# Side-chain swaps in an antibody Fv directed at Dps

The target was Dps, a DNA-binding ferritin-like protein: MIEDLVSRVFAMRNAAHLAHWSTKSYAEHKALGKFYDELIDKIDSIIEAYQGWFGLIGEVRMIVMSKKDIAEAIRTDLTWMGANRDKICKKNTMMENLIDDLMQLYSTTHYKLVNLK

The starting Fv, with its heavy chain (HC) and light chain (LC) each numbered sequentially: VH: DVQLQESGPSLVKPSQTLSLTCSVTGDSFSIKRWSWIRKFPGNRLEYMGYVDHKGDTDYNPSLKSRISITRDTSKNQYYLDLNSVTTEDTATYYCANGLLNYWGQGTLVTVSA VL: DIVLTQSPATLSVTPGNSVSLSCRASQSIIIGLHWYQQKSHESPRLLIKFISMRASGIPSRFSGSGSGTDFTLSINSVETEDFGMYFCQQSDDDPWTFGGGTKLEIK

Folding the sequences together gives this model.
Amino acid sequence: MIEDLVSRVFAMRNAAHLAHWSTKSYAEHKALGKFYDELIDKIDSIIEAYQGWFGLIGEVRMIVMSKKDIAEAIRTDLTWMGANRDKICKKNTMMENLIDDLMQLYSTTHYKLVNLK
Amino acid sequence: DVQLQESGPSLVKPSQTLSLTCSVTGDSFSIKRWSWIRKFPGNRLEYMGYVDHKGDTDYNPSLKSRISITRDTSKNQYYLDLNSVTTEDTATYYCANGLLNYWGQGTLVTVSA
Amino acid sequence: DIVLTQSPATLSVTPGNSVSLSCRASQSIIIGLHWYQQKSHESPRLLIKFISMRASGIPSRFSGSGSGTDFTLSINSVETEDFGMYFCQQSDDDPWTFGGGTKLEIK
């Protein structure tokens, strides 16, 4: 389960970076830039904590984001994280804090993308 | 687990700076943001802002010209400075983590001449 | 700013009965809607995060639901320790905001 999270975050980071380059919206450009930068810091913290509690993670499959709309992709993965949060965290409070912090980043970014001028 | 404790003066005069300290004990490795919240008489809660583990801050725009949130990671302490206070700043002040699931016990600060 | 309006302001209930507390947002909230309990002389306690996820150690009689602008905290079979203030809070947009609260009291 943790490996699936990593796969999704790396795909999201790359998709957000590409969308950041291709957008004509200054507001979207800024929101996406901040998003993919913070993503890497947050997933790194999550995996360091996970491996400290549960041991090394397994093979991570590198996937490519199939959705063209970055806001919809963020919402989809936010929903997935919510549905799988307990399986990922294994009732570890440190993991729950870190996963919830990642979910907050997705939530805030999605809101900015759908409500920016 | 993690415990937060506010400290500072309970009485501040108008036009002075309100300065509070949040001391954190326990295992805080997973906590990346440190927030201040206040509760006014009448049960109204206001999110004031945060400082994160990188030192970056984000403040409620209503307070932006008066507020400063800082940290001392060597002491595991976080600080609130609110400048130019008035009687309308009388409230119970709480520190909390970034997702607001760990709270201090709160400290009442009265602004009175 | 997203304004959160809680209703009713006060809700009287006999222990053992179930209640629902309402939180309405001035703009749609995607997932960043949370619920807190605050008893007299205590700090706020997180009950529900992200609309429906119970915080660690929260009894199963507490549940959250809703979408868009309408959100509900449900308490099945209210116990005497449940009386106090309940607040909703949103974290979708800056600044983060709280509702005005619902007081749950014994009937």

All structures and effects described here were computed rather than measured, with each outcome resting on how a predicted interface was rated.

## HC: H to Y at position 53

Swapping H to Y at position 53, in CDR-H2, left predicted binding about the same, and the starting design remained the baseline. The histidine had made no steady contact with Dps, and the tyrosine only grazed target D41. The larger ring apparently found little to engage.

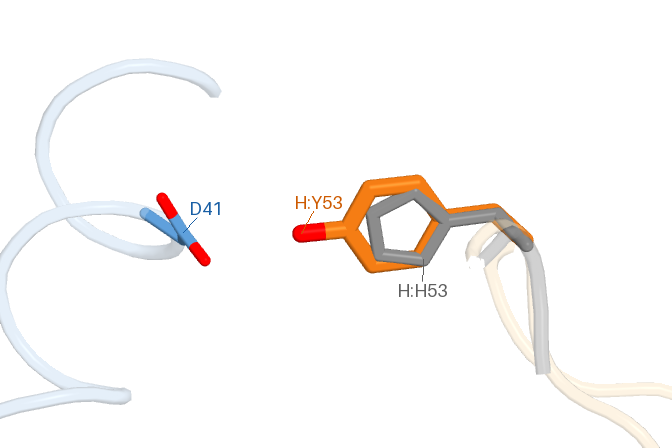
H to Y at HC position 53 beside target D41, with the old side chain in gray, the new one in orange and the target in blue. These views use one predicted model apiece and draw its polar contacts as dashes; the text goes by what most predictions agree on, which may be fewer bonds.

## LC: I to E at position 31

The variant with I to E at position 31, in CDR-L1, ranked worse and was dropped. The isoleucine had rested against target L78, whereas with glutamate the Fv could not be placed reliably. A charged carboxylate was probably a poor partner for this nonpolar side chain.

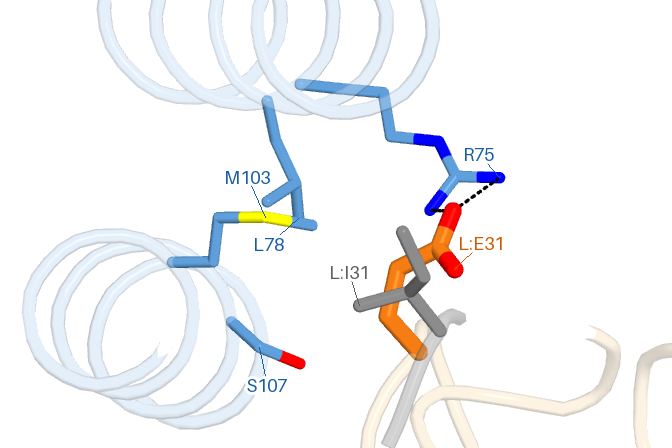
I to E at LC position 31, with target R75, L78, M103 and S107.

## LC: I to A at position 31

At the same site, I to A at position 31 was predicted to strengthen binding, and this variant became the baseline. Alanine still reached target L78. Elsewhere, backbone hydrogen bonds formed from LC G32 to target S107 and from LC S91 to target T108, while HC F29 gained contact with target S45. A smaller nonpolar group may have let the neighboring backbone settle closer to the target helix.

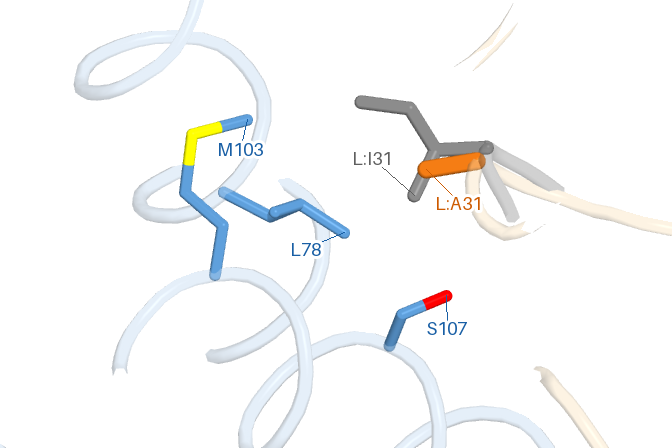
I to A at LC position 31, with target L78, M103 and S107.

## LC: G to K at position 32

Changing G to K at position 32, also in CDR-L1, was predicted to diminish binding sharply, so glycine stayed. Its backbone had been hydrogen-bonded to target S107, but the lysine variant had no dependable binding geometry. Where the main chain approached the helix so closely, there was probably no room for a long, charged side chain.

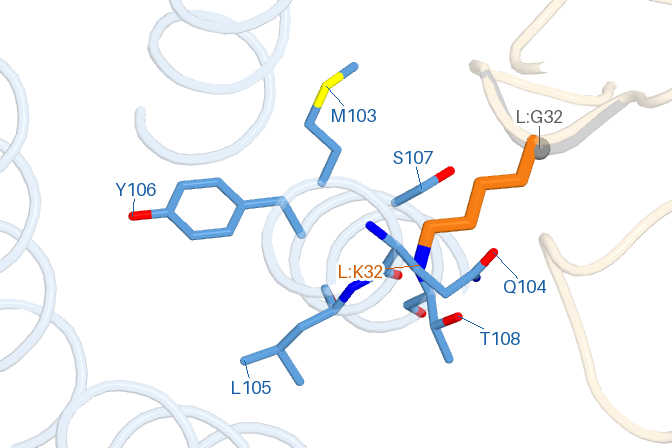
G to K at LC position 32, with the variant laid onto the baseline's pose beside target M103 through T108.

## HC: K to Y at position 54

With K to Y at position 54, in CDR-H2, the Fv ranked about level with the baseline, which was kept. The lysine had formed a salt bridge with target D41. Tyrosine lay against the same aspartate and hydrogen-bonded to it, suggesting that a neutral polar contact could stand in for the charge pair.

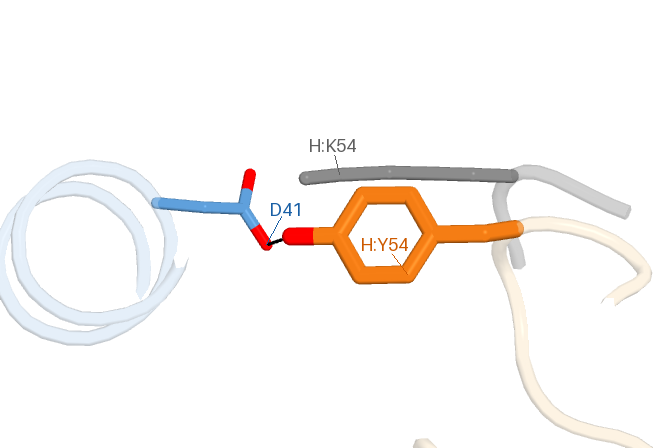
K to Y at HC position 54, with target D41.

## LC: K to D at position 49

The framework swap of K to D at position 49 was predicted to weaken binding greatly and was discarded. The lysine had lain against target D100 and formed a salt bridge with it, despite the nearby positive charge of target R85. With aspartate, no convincing complex emerged. The reversal likely turned attraction to D100 into repulsion, which any pull toward R85 failed to offset.

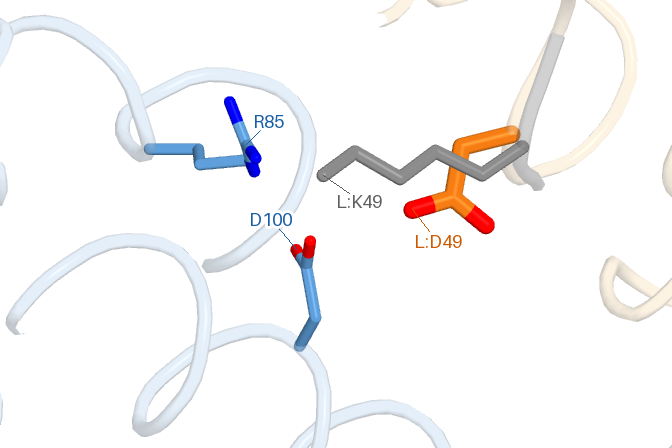
K to D at LC position 49, with the variant superposed on the baseline's pose near target R85 and D100.

## LC: S to A at position 91

Predicted binding hardly moved after S to A at position 91, in CDR-L3, and serine was retained. The swap removed a side-chain hydrogen bond to target Q104 but preserved the backbone bonds to target Q104 and T108.

Nearby, LC H34 gained a hydrogen bond to Q104 as LC W96 lost touch with it. LC A31 gained a backbone bond to target S107, LC D93 lost its bond to target Y111, and HC F29 shifted from target S45 to A49. These gains and losses may have canceled out.

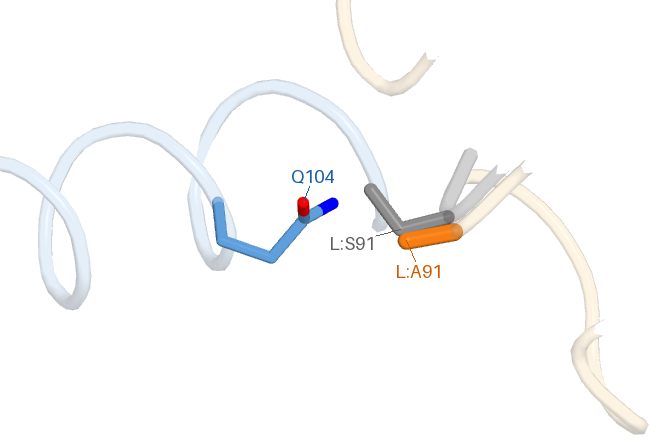
S to A at LC position 91, with target Q104.

## LC: D to Y at position 93

The variant carrying D to Y at position 93, in CDR-L3, ranked far worse and was set aside. The aspartate had both touched and hydrogen-bonded to target Y111. Although aromatic rings can pair well, tyrosine left the placement of the Fv uncertain. Either its bulk or the missing carboxylate could have been responsible.

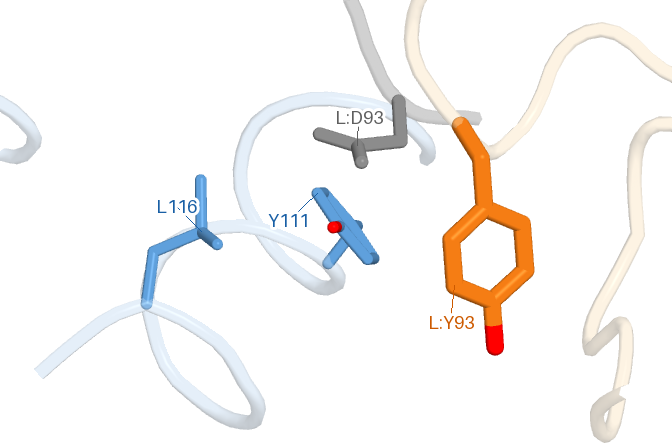
D to Y at LC position 93, with target Y111 and L116.

## HC: S to W at position 30

Swapping S to W at position 30, in CDR-H1, made little difference to predicted binding, and the baseline stood. Serine had contacted target M94 and L98 and hydrogen-bonded to target N97. Tryptophan lay against M94 and N97 without that bond. HC Y102 also lost its bond to N97, and HC F29 its contact with target S45, so the large ring seemed to displace about as much as it added.

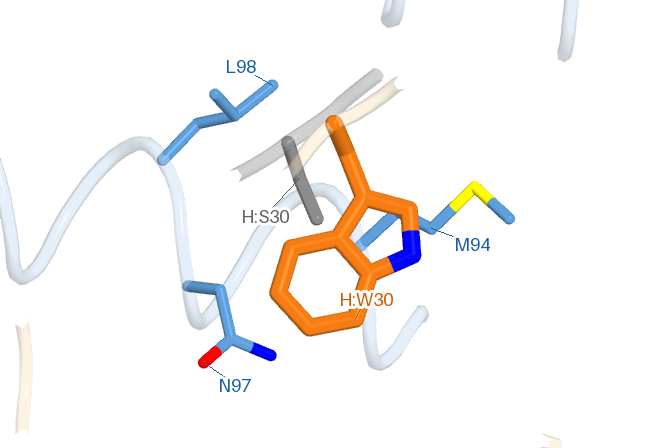
S to W at HC position 30, with target M94, N97 and L98.

## HC: S to L at position 28

The Fv with S to L at position 28, in CDR-H1, was predicted to bind more tightly and became the baseline. Neither residue made steady contact with Dps, but the adjacent HC F29 gained contact with target L98. The benefit was plausibly indirect, arising from how the loop presented that phenylalanine.

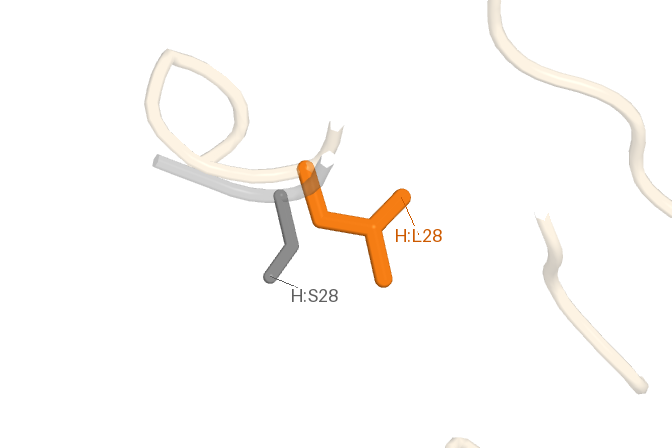
S to L at HC position 28, with no target residue near enough to be drawn.

## LC: D to E at position 92

The ranking was essentially unchanged by D to E at position 92, in CDR-L3, and the swap was not adopted. Both acids hydrogen-bonded to target S107 and leaned on target Y111. HC Y102 gained packing against target N97, while LC M53 lost contact with target G82 and LC S91 lost its backbone bond to target T108. The extra methylene brought no evident advantage.

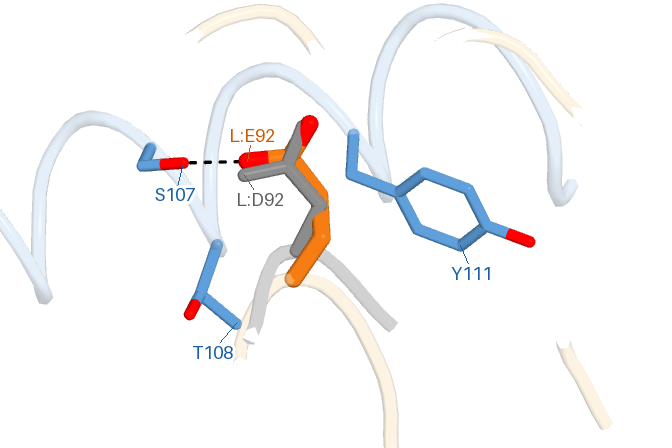
D to E at LC position 92, with target S107, T108 and Y111.

## LC: F to S at position 50

After F to S at position 50, in CDR-L2, the Fv was predicted to bind much more weakly, and phenylalanine was kept. Its ring had covered target D100, M103 and Q104, whereas the serine variant could not be positioned with confidence. A small polar group presumably could not replace that broad contact across a helical turn.

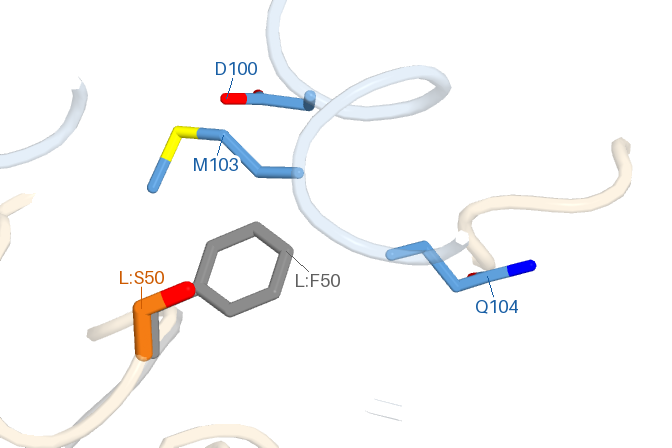
F to S at LC position 50, with target D100, M103 and Q104.

## LC: I to L at position 30

Changing I to L at position 30, in CDR-L1, was predicted to boost binding greatly, and the swap was carried forward. Isoleucine had touched target R75, S107 and H110. Leucine kept R75 and H110 but exchanged S107 for target L78. S107 in turn gained a backbone hydrogen bond from LC A31 and packing from LC D92, and HC S30 settled against target N97. LC Q27 and D93 lost their hydrogen bonds to target Y111.

Because the two residues are isomers, shape was the likely cause. Branching farther from the backbone may have let the side chain reach L78 while freeing space around S107.

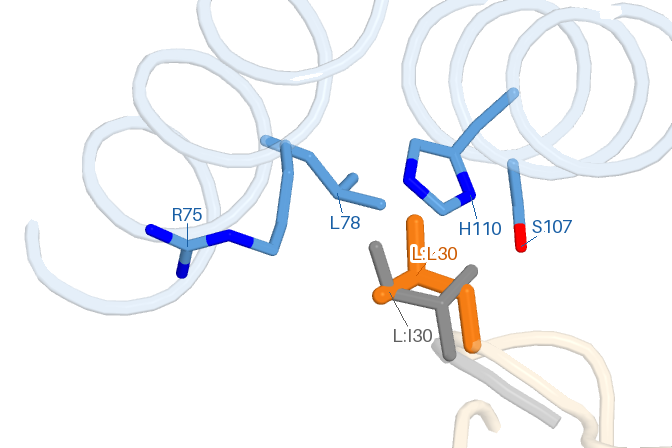
I to L at LC position 30, with target R75, L78, S107 and H110.

## HC: K to R at position 32

The variant with K to R at position 32, in CDR-H1, ranked alongside the baseline and did not replace it. Lysine had only brushed target S45, L98 and D101. Arginine formed a salt bridge with target D41 and a hydrogen bond to S45. These bonds may have merely repaid the cost of stripping water from the polar groups.

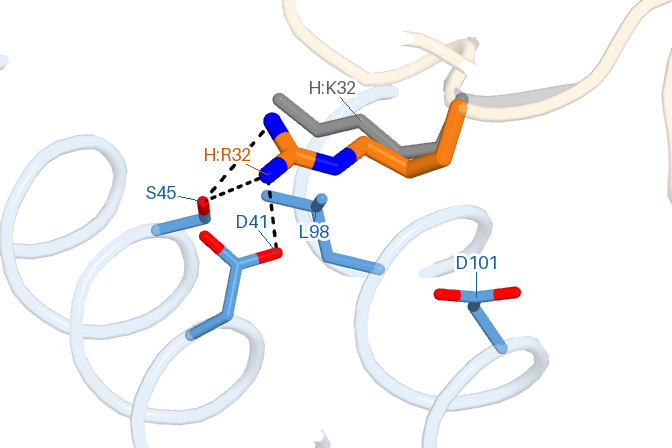
K to R at HC position 32, with target D41, S45, L98 and D101.

## LC: D to E at position 92, alongside LC L30

Repeated on the baseline that now carried LC L30, D to E at position 92 was predicted to weaken binding, so aspartate stayed. Both residues hydrogen-bonded to target S107 and lay against S107 and Y111, leaving the decline unexplained by contacts. The earlier neutral result suggested that tolerance for the longer acid depended on the neighboring loop.

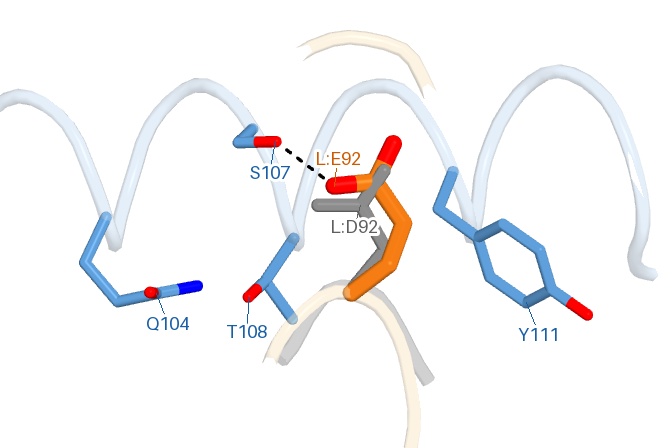
D to E at LC position 92, with target Q104, S107, T108 and Y111.

## LC: G to A at position 32

The swap of G to A at position 32 was predicted to diminish binding and was not kept. The backbone hydrogen bond to target S107 survived, and LC Q27 regained its bond to target Y111, so the contacts did not account for the loss. Taken with the lysine variant, the result suggested that this site needed glycine's small size or backbone freedom.

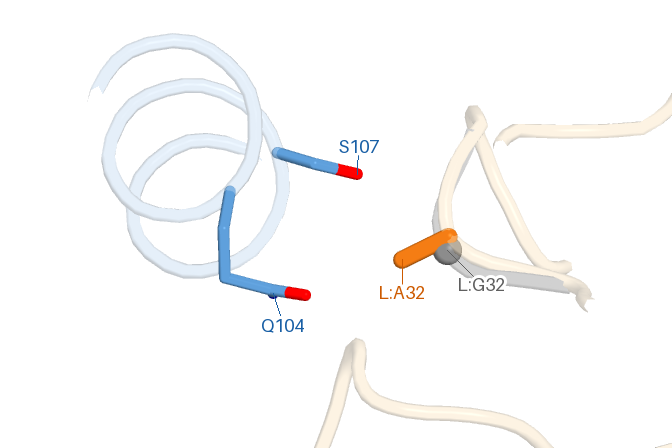
G to A at LC position 32, with target Q104 and S107.

## HC: D to Y at position 27

With D to Y at position 27, in CDR-H1, the Fv ranked worse, and the baseline held. Aspartate had lightly touched target M94, while tyrosine made no lasting contact. HC F29 lost its packing against target A49 and L98, as did HC S30 against target N97. The swap probably disturbed the loop that positioned these neighbors.

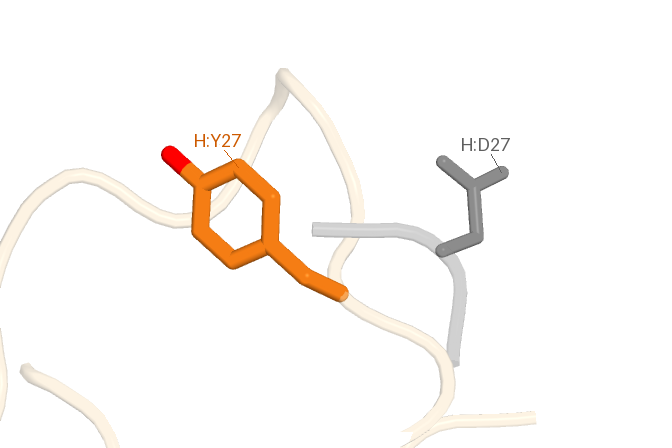
D to Y at HC position 27, with the old binder laid onto the new pose and no target residue close enough to be drawn.

## LC: W to R at position 96

The variant with W to R at position 96, in CDR-L3, was predicted to bind more tightly and became the baseline. Tryptophan had pressed against target Q104, whereas arginine scarcely reached it. No new contact explained the gain, although removing the rigid ring may have eased crowding around Q104.

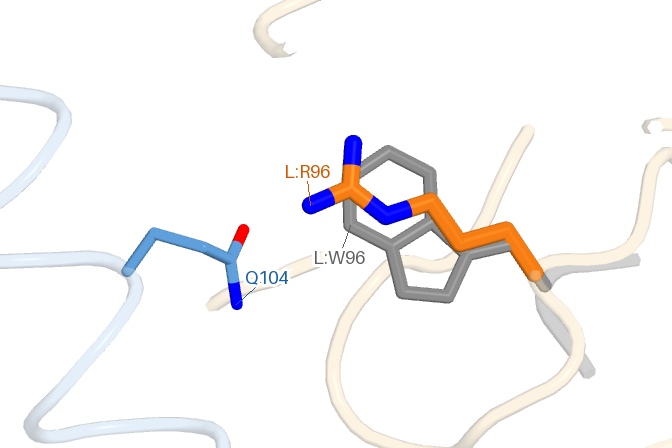
W to R at LC position 96, with target Q104.

## The resulting design

The best design combined S to L at HC position 28 with three LC swaps: I to L at position 30, I to A at position 31 and W to R at position 96. It ranked far better than the starting Fv, and its interface was predicted with confidence.

Its sequence was: VH: DVQLQESGPSLVKPSQTLSLTCSVTGDLFSIKRWSWIRKFPGNRLEYMGYVDHKGDTDYNPSLKSRISITRDTSKNQYYLDLNSVTTEDTATYYCANGLLNYWGQGTLVTVSA VL: DIVLTQSPATLSVTPGNSVSLSCRASQSILAGLHWYQQKSHESPRLLIKFISMRASGIPSRFSGSGSGTDFTLSINSVETEDFGMYFCQQSDDDPRTFGGGTKLEIK

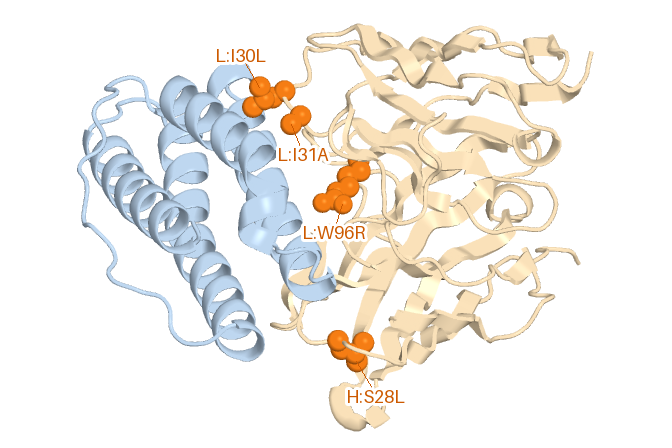
The whole final complex, with Dps in pale blue, the Fv in pale orange and the side chains that differ from the start as orange spheres.

## What the predictions favored against Dps

The predictions favored a close fit along the helical stretch from target M94 to Y111. In the LC, this meant leucine at 30 reaching target L78, a small nonpolar residue at 31 and glycine at 32, with the backbone bonded to target S107. They also favored a positive charge at LC 49 facing target D100, an aromatic ring at LC 50 over target M103 and Q104, and aspartates at LC 92 and 93 beside target Y111. Arginine was preferred to tryptophan at LC 96.

In the HC, F29 and S30 covered target M94 and L98, apparently helped by leucine at 28, while HC L99, N101 and Y102 met target N97. Larger residues at HC 30, 32, 53 and 54 brought no predicted gain, even when they formed new polar bonds.

The swaps to avoid were an acid at LC 31 or 49, a side chain at LC 32, a small polar residue at LC 50, tyrosine at LC 93 or HC 27, and glutamate at LC 92 once LC L30 was present.